# Nanobody changes at the interface with a YqgF/RNase H-like protein

The target was a YqgF/RNase H-like domain-containing protein from Saganbacteria.

Target sequence: MNILAVDPGTEKCGLAVLSDALKVLDKKIVDPDVLTREIISFASRYAVSKIVIGEGTGSKFIKKELSLVELPVDVVFIPEAFSTLDARKRYYNDNPPKLFFRILPVSLLVPPCPIDDYAAVVLGERYLKFSD

Starting nanobody, numbered sequentially along the chain: QVQLVETGGGLVQAGGSLRLSCAASGNISSDSTMGWYRQAPGKQRELVAAITSEGTKSYADSVQGRFTISRDNAKNAVYLQMNSLTPEDTAVYFCNAWSLPDESGLDVETYWGQGTQVTVSS

This is the structural model for those sequences.
Amino acid sequence: MNILAVDPGTEKCGLAVLSDALKVLDKKIVDPDVLTREIISFASRYAVSKIVIGEGTGSKFIKKELSLVELPVDVVFIPEAFSTLDARKRYYNDNPPKLFFRILPVSLLVPPCPIDDYAAVVLGERYLKFSD
Amino acid sequence: QVQLVETGGGLVQAGGSLRLSCAASGNISSDSTMGWYRQAPGKQRELVAAITSEGTKSYADSVQGRFTISRDNAKNAVYLQMNSLTPEDTAVYFCNAWSLPDESGLDVETYWGQGTQVTVSS
Repeated sequence: MNILAVDPGTEKCGLAVLSDALKVLDKKIVDPDVLTREIISFASRYAVSKIVIGEGTGSKFIKKELSLVELPVDVVFIPEAFSTLDARKRYYNDNPPKLFFRILPVSLLVPPCPIDDYAAVVLGERYLKFSD
Repeated sequence: QVQLVETGGGLVQAGGSLRLSCAASGNISSDSTMGWYRQAPGKQRELVAAITSEGTKSYADSVQGRFTISRDNAKNAVYLQMNSLTPEDTAVYFCNAWSLPDESGLDVETYWGQGTQVTVSS
């Protein structure tokens, strides 16, 4: 079972494809104005069986656009009940800090780039672990 | 234009096997994702398995390890091998094909078969 997780932000949106073994198959950061198109494209490319979208200020537009498309992939909207720290921890798990900074708690580290794709990874991992 | 035709449904005892086949009549996009959905009485249609033209596969958790999807791109056909069947697998099984022919747009092309009944008796 492959899922597509979507973190719909107002400035940046995160996309992540995960297997049911919690393997991240792909991830991407996109602008909100192309989000619906990118969702459909990723769902096609990875034979996604379910699209999981975080509920937030950016999700109303996507809900409306997806309701107008005959897409045979189930879409669910779930609360984003994770912190910015959770996404940051996930980023540093893949991108360990330089040796000098490894003694610091992650709460004191600032990623050098946007991590909206890692927010989507966290959303997808939480969904798969708690399975609706 | 395009018609998807399912075959291979029927009645089988629990623990048995069936193989579903679906062939497209007409021209479907070579990039189409093909798959199988099922609907039990009083329940919503659910994905069983999907496969891309490049062979990427996805399965519902309830069928993982028991069902195998495959396709023949030359015949525009998709197959579902169903092993270790249980009464909970009883449903109408629908073939599906869908694509996004223009990735810059939102015009999804979607086709459904008429369905084939699978009944698993205990």

All structures and binding outcomes here were computed, and none was measured.

## CDR3 and binder position 58

The first design carried T110Y, and predicted affinity was far lower. In CDR3, Thr110 had hydrogen-bonded to the backbone of the target's Glu70. The variant could not be placed reliably, perhaps because a bulky ring did not fit so near that backbone.

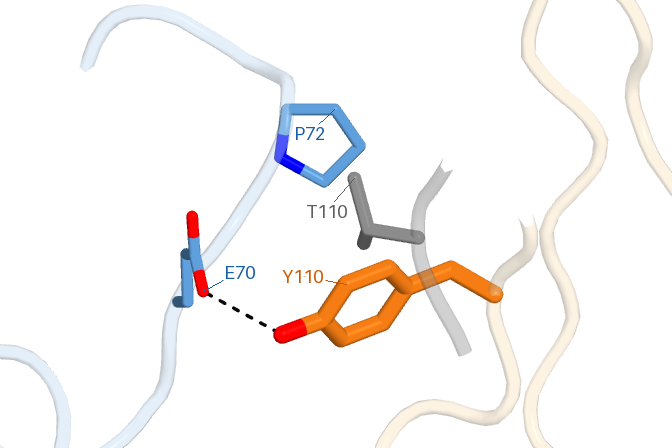
T110Y beside target Glu70 and Pro72, with the old side chain gray, the new one orange and target residues blue. Here and below, any dashes link polar atoms that lie close in one sampled model; the description keeps to bonds found in a majority of the models.

G105S left predicted affinity essentially unchanged. Glycine and serine alike only grazed the target's Arg37, so the added hydroxyl had little to engage. The starting sequence remained the working design.

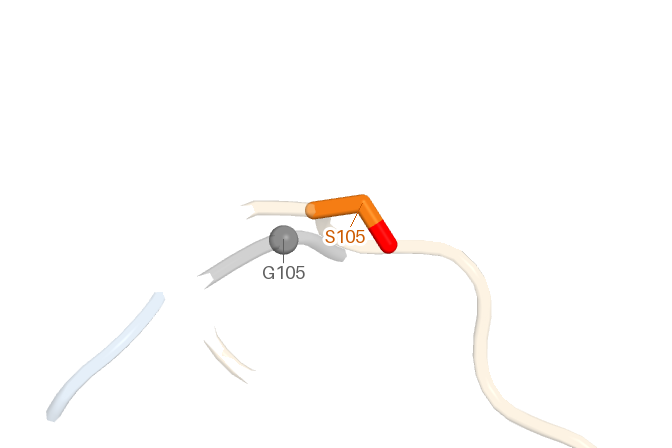
G105S, with no target residue near enough to be drawn.

Combining S58P with S104L gave lower predicted affinity and an uncertain binding mode. Ser58 in CDR2 had hydrogen-bonded to the backbones of target Asn2 and Ala47, which proline's side chain cannot do. Ser104 had bonded to target Arg37 through its own backbone. Either change could have contributed.

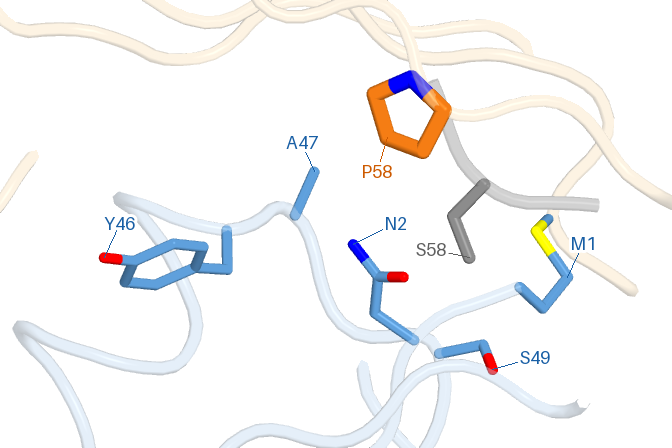
S58P among target Met1, Asn2, Tyr46, Ala47 and Ser49.

With L100M and S104R, predicted affinity stayed about level, and neither was kept. Met100 retained leucine's contact with target Ile40 and also reached Arg37. The backbone hydrogen bond to Arg37 disappeared at binder position 104 but appeared at Glu103, possibly an even trade.

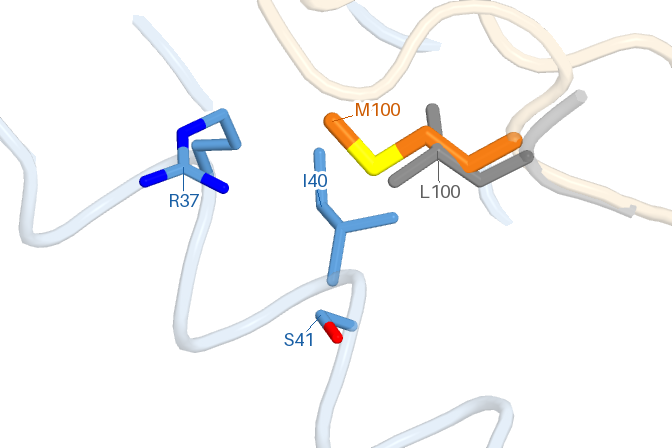
L100M near target Arg37, Ile40 and Ser41.

Predicted affinity was much lower for W98K with T110H. Trp98 had lain against target Ala43, Ser44, Leu71, Pro72 and Val73, bridging a helix and a loop. Lysine would bring a charge to this largely nonpolar patch, and histidine a ring to the Glu70 backbone. No dependable complex emerged, and the effects could not be separated.

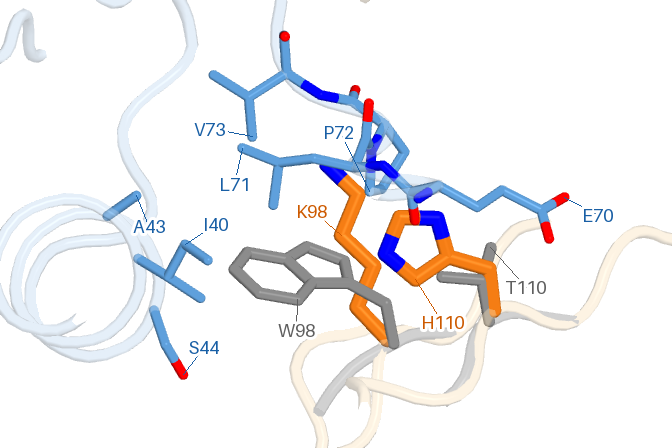
W98K and T110H laid onto the earlier design's pose, near target Ala43, Ser44 and Glu70 through Val73.

## Around the end of the target helix

T56I gave higher predicted affinity and became the working design. Both threonine and isoleucine rested against target Tyr46, but the more hydrophobic isoleucine probably suited the aromatic ring better. The binder's Glu103 also gained a backbone hydrogen bond to target Arg37, although that bond had appeared earlier without a net benefit.

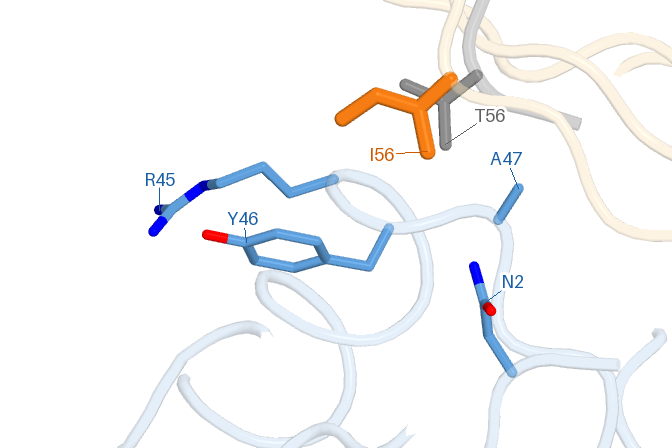
T56I with target Asn2, Arg45, Tyr46 and Ala47.

For T33R, predicted affinity was far lower. Thr33 in CDR1 had hydrogen-bonded to the backbone of target Ser44. The long, charged arginine may have lacked room there, though the modelled complex was too uncertain to show this.

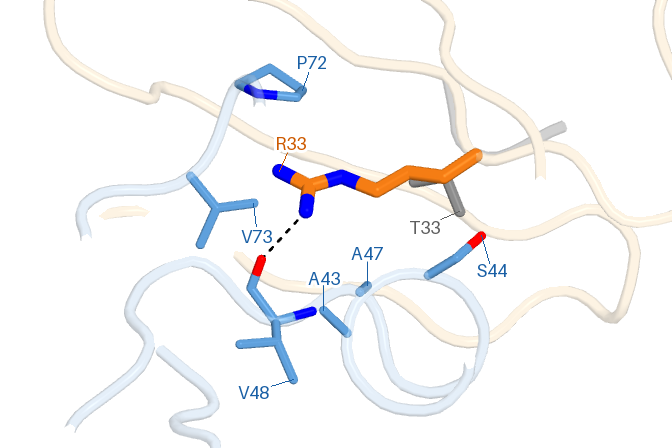
T33R near target Ala43, Ser44, Ala47 and Pro72.

A design pairing S58P with N96D had much lower predicted affinity and no reliable placement. Proline again removed the hydroxyl suited to the backbones of target Asn2 and Ala47. Asn96 had only brushed target Pro72, which offers no partner for aspartate's charge. The shared proline was a plausible cause of both losses, but was never tested alone.

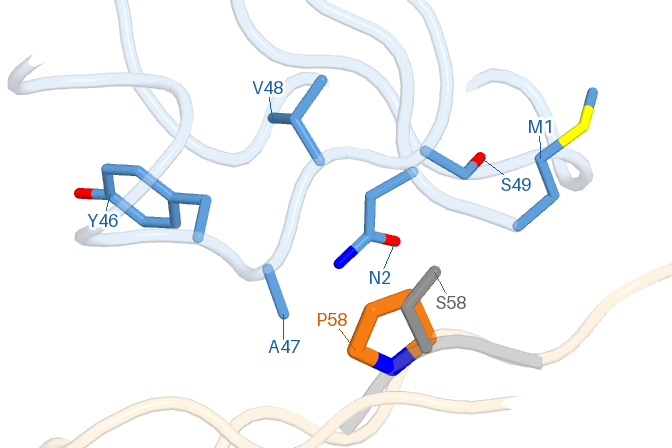
S58P laid onto the earlier design's pose, near target Met1, Asn2, Ala47 and Ser49.

T52Y with V108M also left predicted affinity far lower. Thr52 had sat against target Ala47, and Val108 against target Ile40 and Val69. Both replacements were larger and may have crowded these contacts, but the variant's position on the target was unresolved.

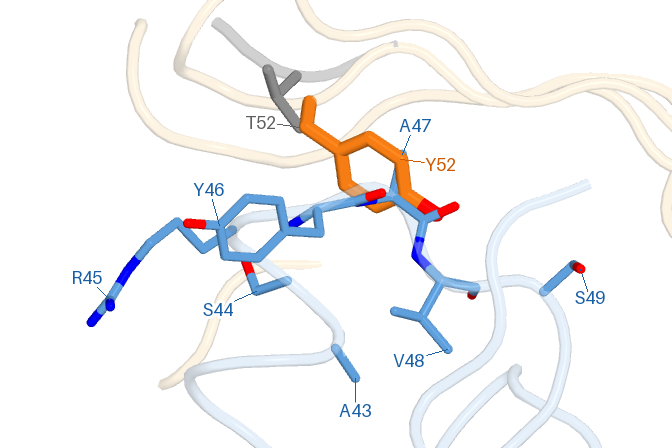
T52Y laid onto the earlier design's pose, beside target Ala43 through Ser49.

## CDR3 along the helix and loop, and binder position 57

Predicted affinity was higher with E103P and T110N, and both joined the working design. Asn110, small and polar like threonine, kept the hydrogen bond to the target's Glu70 backbone but lost contact with Pro72. Pro103 gave up the backbone bond to target Arg37, while the binder's Val108 gained contact with target Leu71. Proline may have stiffened CDR3 favorably, though neither change was isolated.

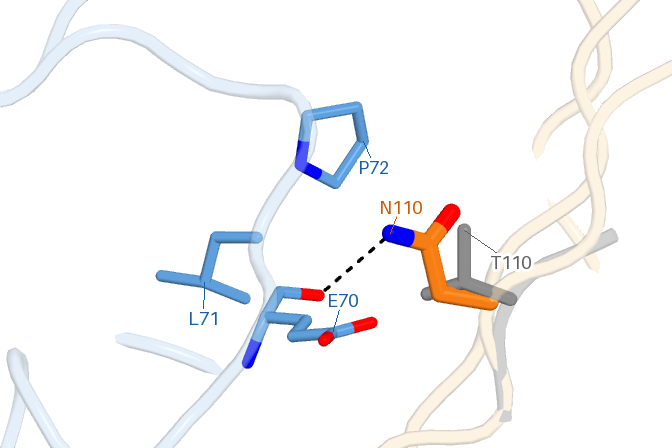
T110N beside target Glu70, Leu71 and Pro72.

W98F and V108F together brought a far lower predicted affinity, with no credible complex. Trp98 had covered the patch between target Ile40 and Val73, while Val108 met Ile40, Val69 and Leu71. Shrinking one side chain and enlarging the other probably spoiled the fit, although both stayed hydrophobic.

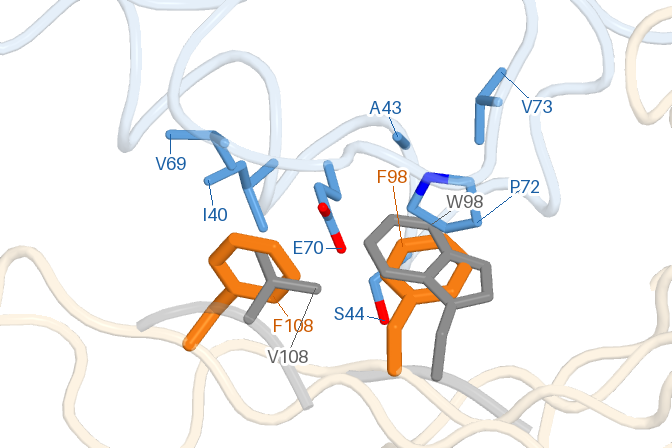
W98F and V108F among target Ile40, Ala43, Ser44, Val69 and Pro72.

K57T made little difference to predicted affinity and was not retained. Lys57 had scarcely reached target Asn2, whereas Thr57 hydrogen-bonded to it through the binder backbone. The extra bond brought no evident benefit.

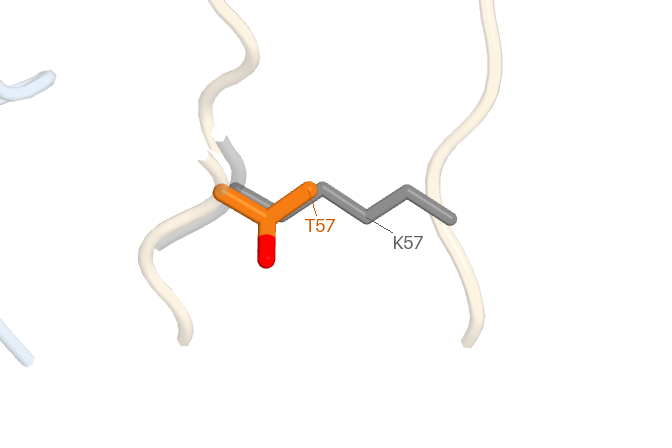
K57T, with no target residue within drawing range.

The design with L100I and G105T showed much lower predicted affinity. Ile100 still met target Ile40, and Thr105 stayed at the fringe of Arg37. The binder's Ser58 and Asn110 even gained contacts with target Asn2 and Pro72, respectively. The contacts did not explain the loss.

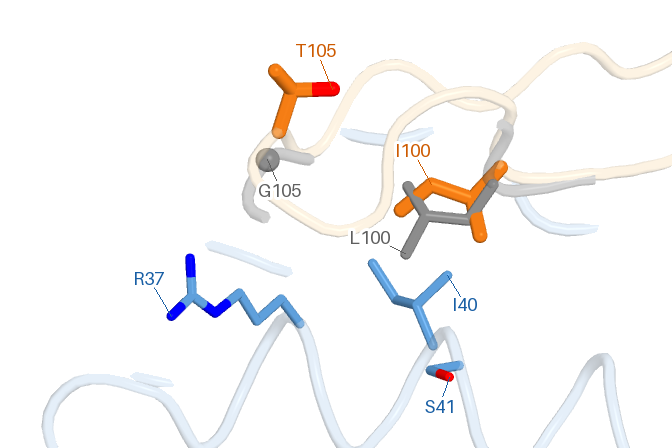
L100I and G105T near target Arg37, Ile40 and Ser41.

## CDR2 beside target Arg45 and Tyr46

When S53D accompanied I56N, predicted affinity was far lower. Position 53 made no lasting target contact as either residue. Asn56 lost isoleucine's packing against target Tyr46 and only skimmed Arg45 and Ala47. This fitted a preference for a hydrophobic side chain at 56, although Asp53 may have contributed.

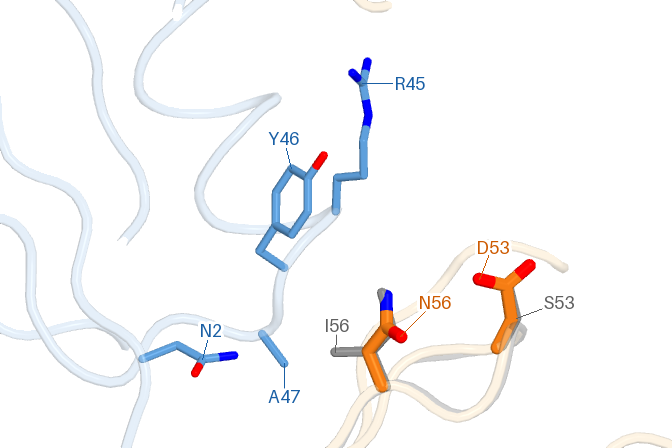
I56N and S53D near target Asn2, Arg45, Tyr46 and Ala47.

T52S with G105T yielded higher predicted affinity, and both were carried forward. Thr52 had packed against target Tyr46 and Ala47. The smaller Ser52 instead lay against Arg45 and hydrogen-bonded to its backbone. Thr105 again hardly met target Arg37, making serine the likelier contributor and casting suspicion on L100I in the earlier pairing, though neither inference was tested separately.

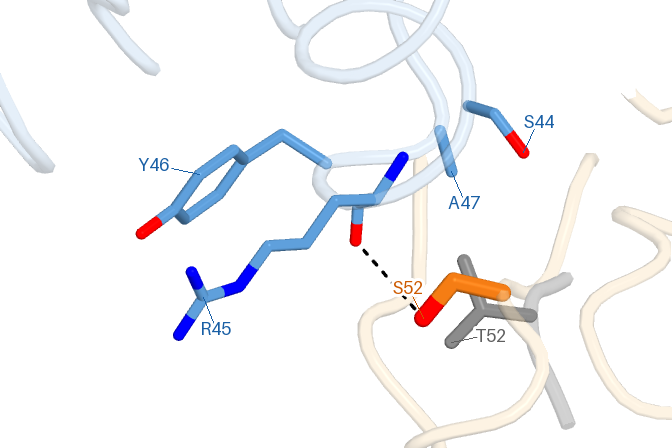
T52S beside target Ser44, Arg45, Tyr46 and Ala47.

## The resulting interface

The best design combined T52S, T56I, E103P, G105T and T110N. Its predicted affinity was far higher than the start's, and its interface was modelled with moderate confidence.

Final sequence: QVQLVETGGGLVQAGGSLRLSCAASGNISSDSTMGWYRQAPGKQRELVAAISSEGIKSYADSVQGRFTISRDNAKNAVYLQMNSLTPEDTAVYFCNAWSLPDPSTLDVENYWGQGTQVTVSS

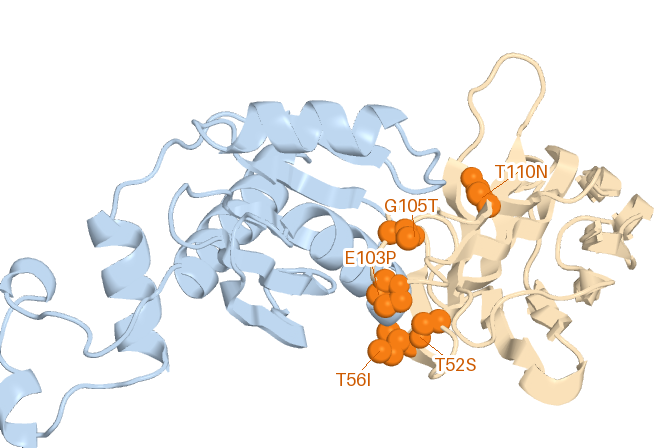
The final complex, with the target pale blue, the binder pale orange and side chains that differ from the start as orange spheres.

The predictions favored a closely fitted hydrophobic center. The binder's Trp98 bridged the target's helix and loop, flanked by Leu100 and Val108 on target Ile40, while framework Tyr37 and Trp112 met target Pro72. At binder position 56, isoleucine was preferred against target Tyr46.

Around this center, the predictions favored small polar side chains that could reach the target backbone: Thr33 to Ser44, Ser52 to Arg45, Ser58 to Asn2 and Ala47, and Asn110 to Glu70. The binder's Glu54 also formed a salt bridge with target Arg45, but was never varied.

The predictions argued against bulky residues at binder positions 33, 52, 108 and 110, proline at 58, asparagine at 56, isoleucine at 100 and replacement of Trp98. Only T33R and T110Y among these were tested alone, so the other cautions remained tentative.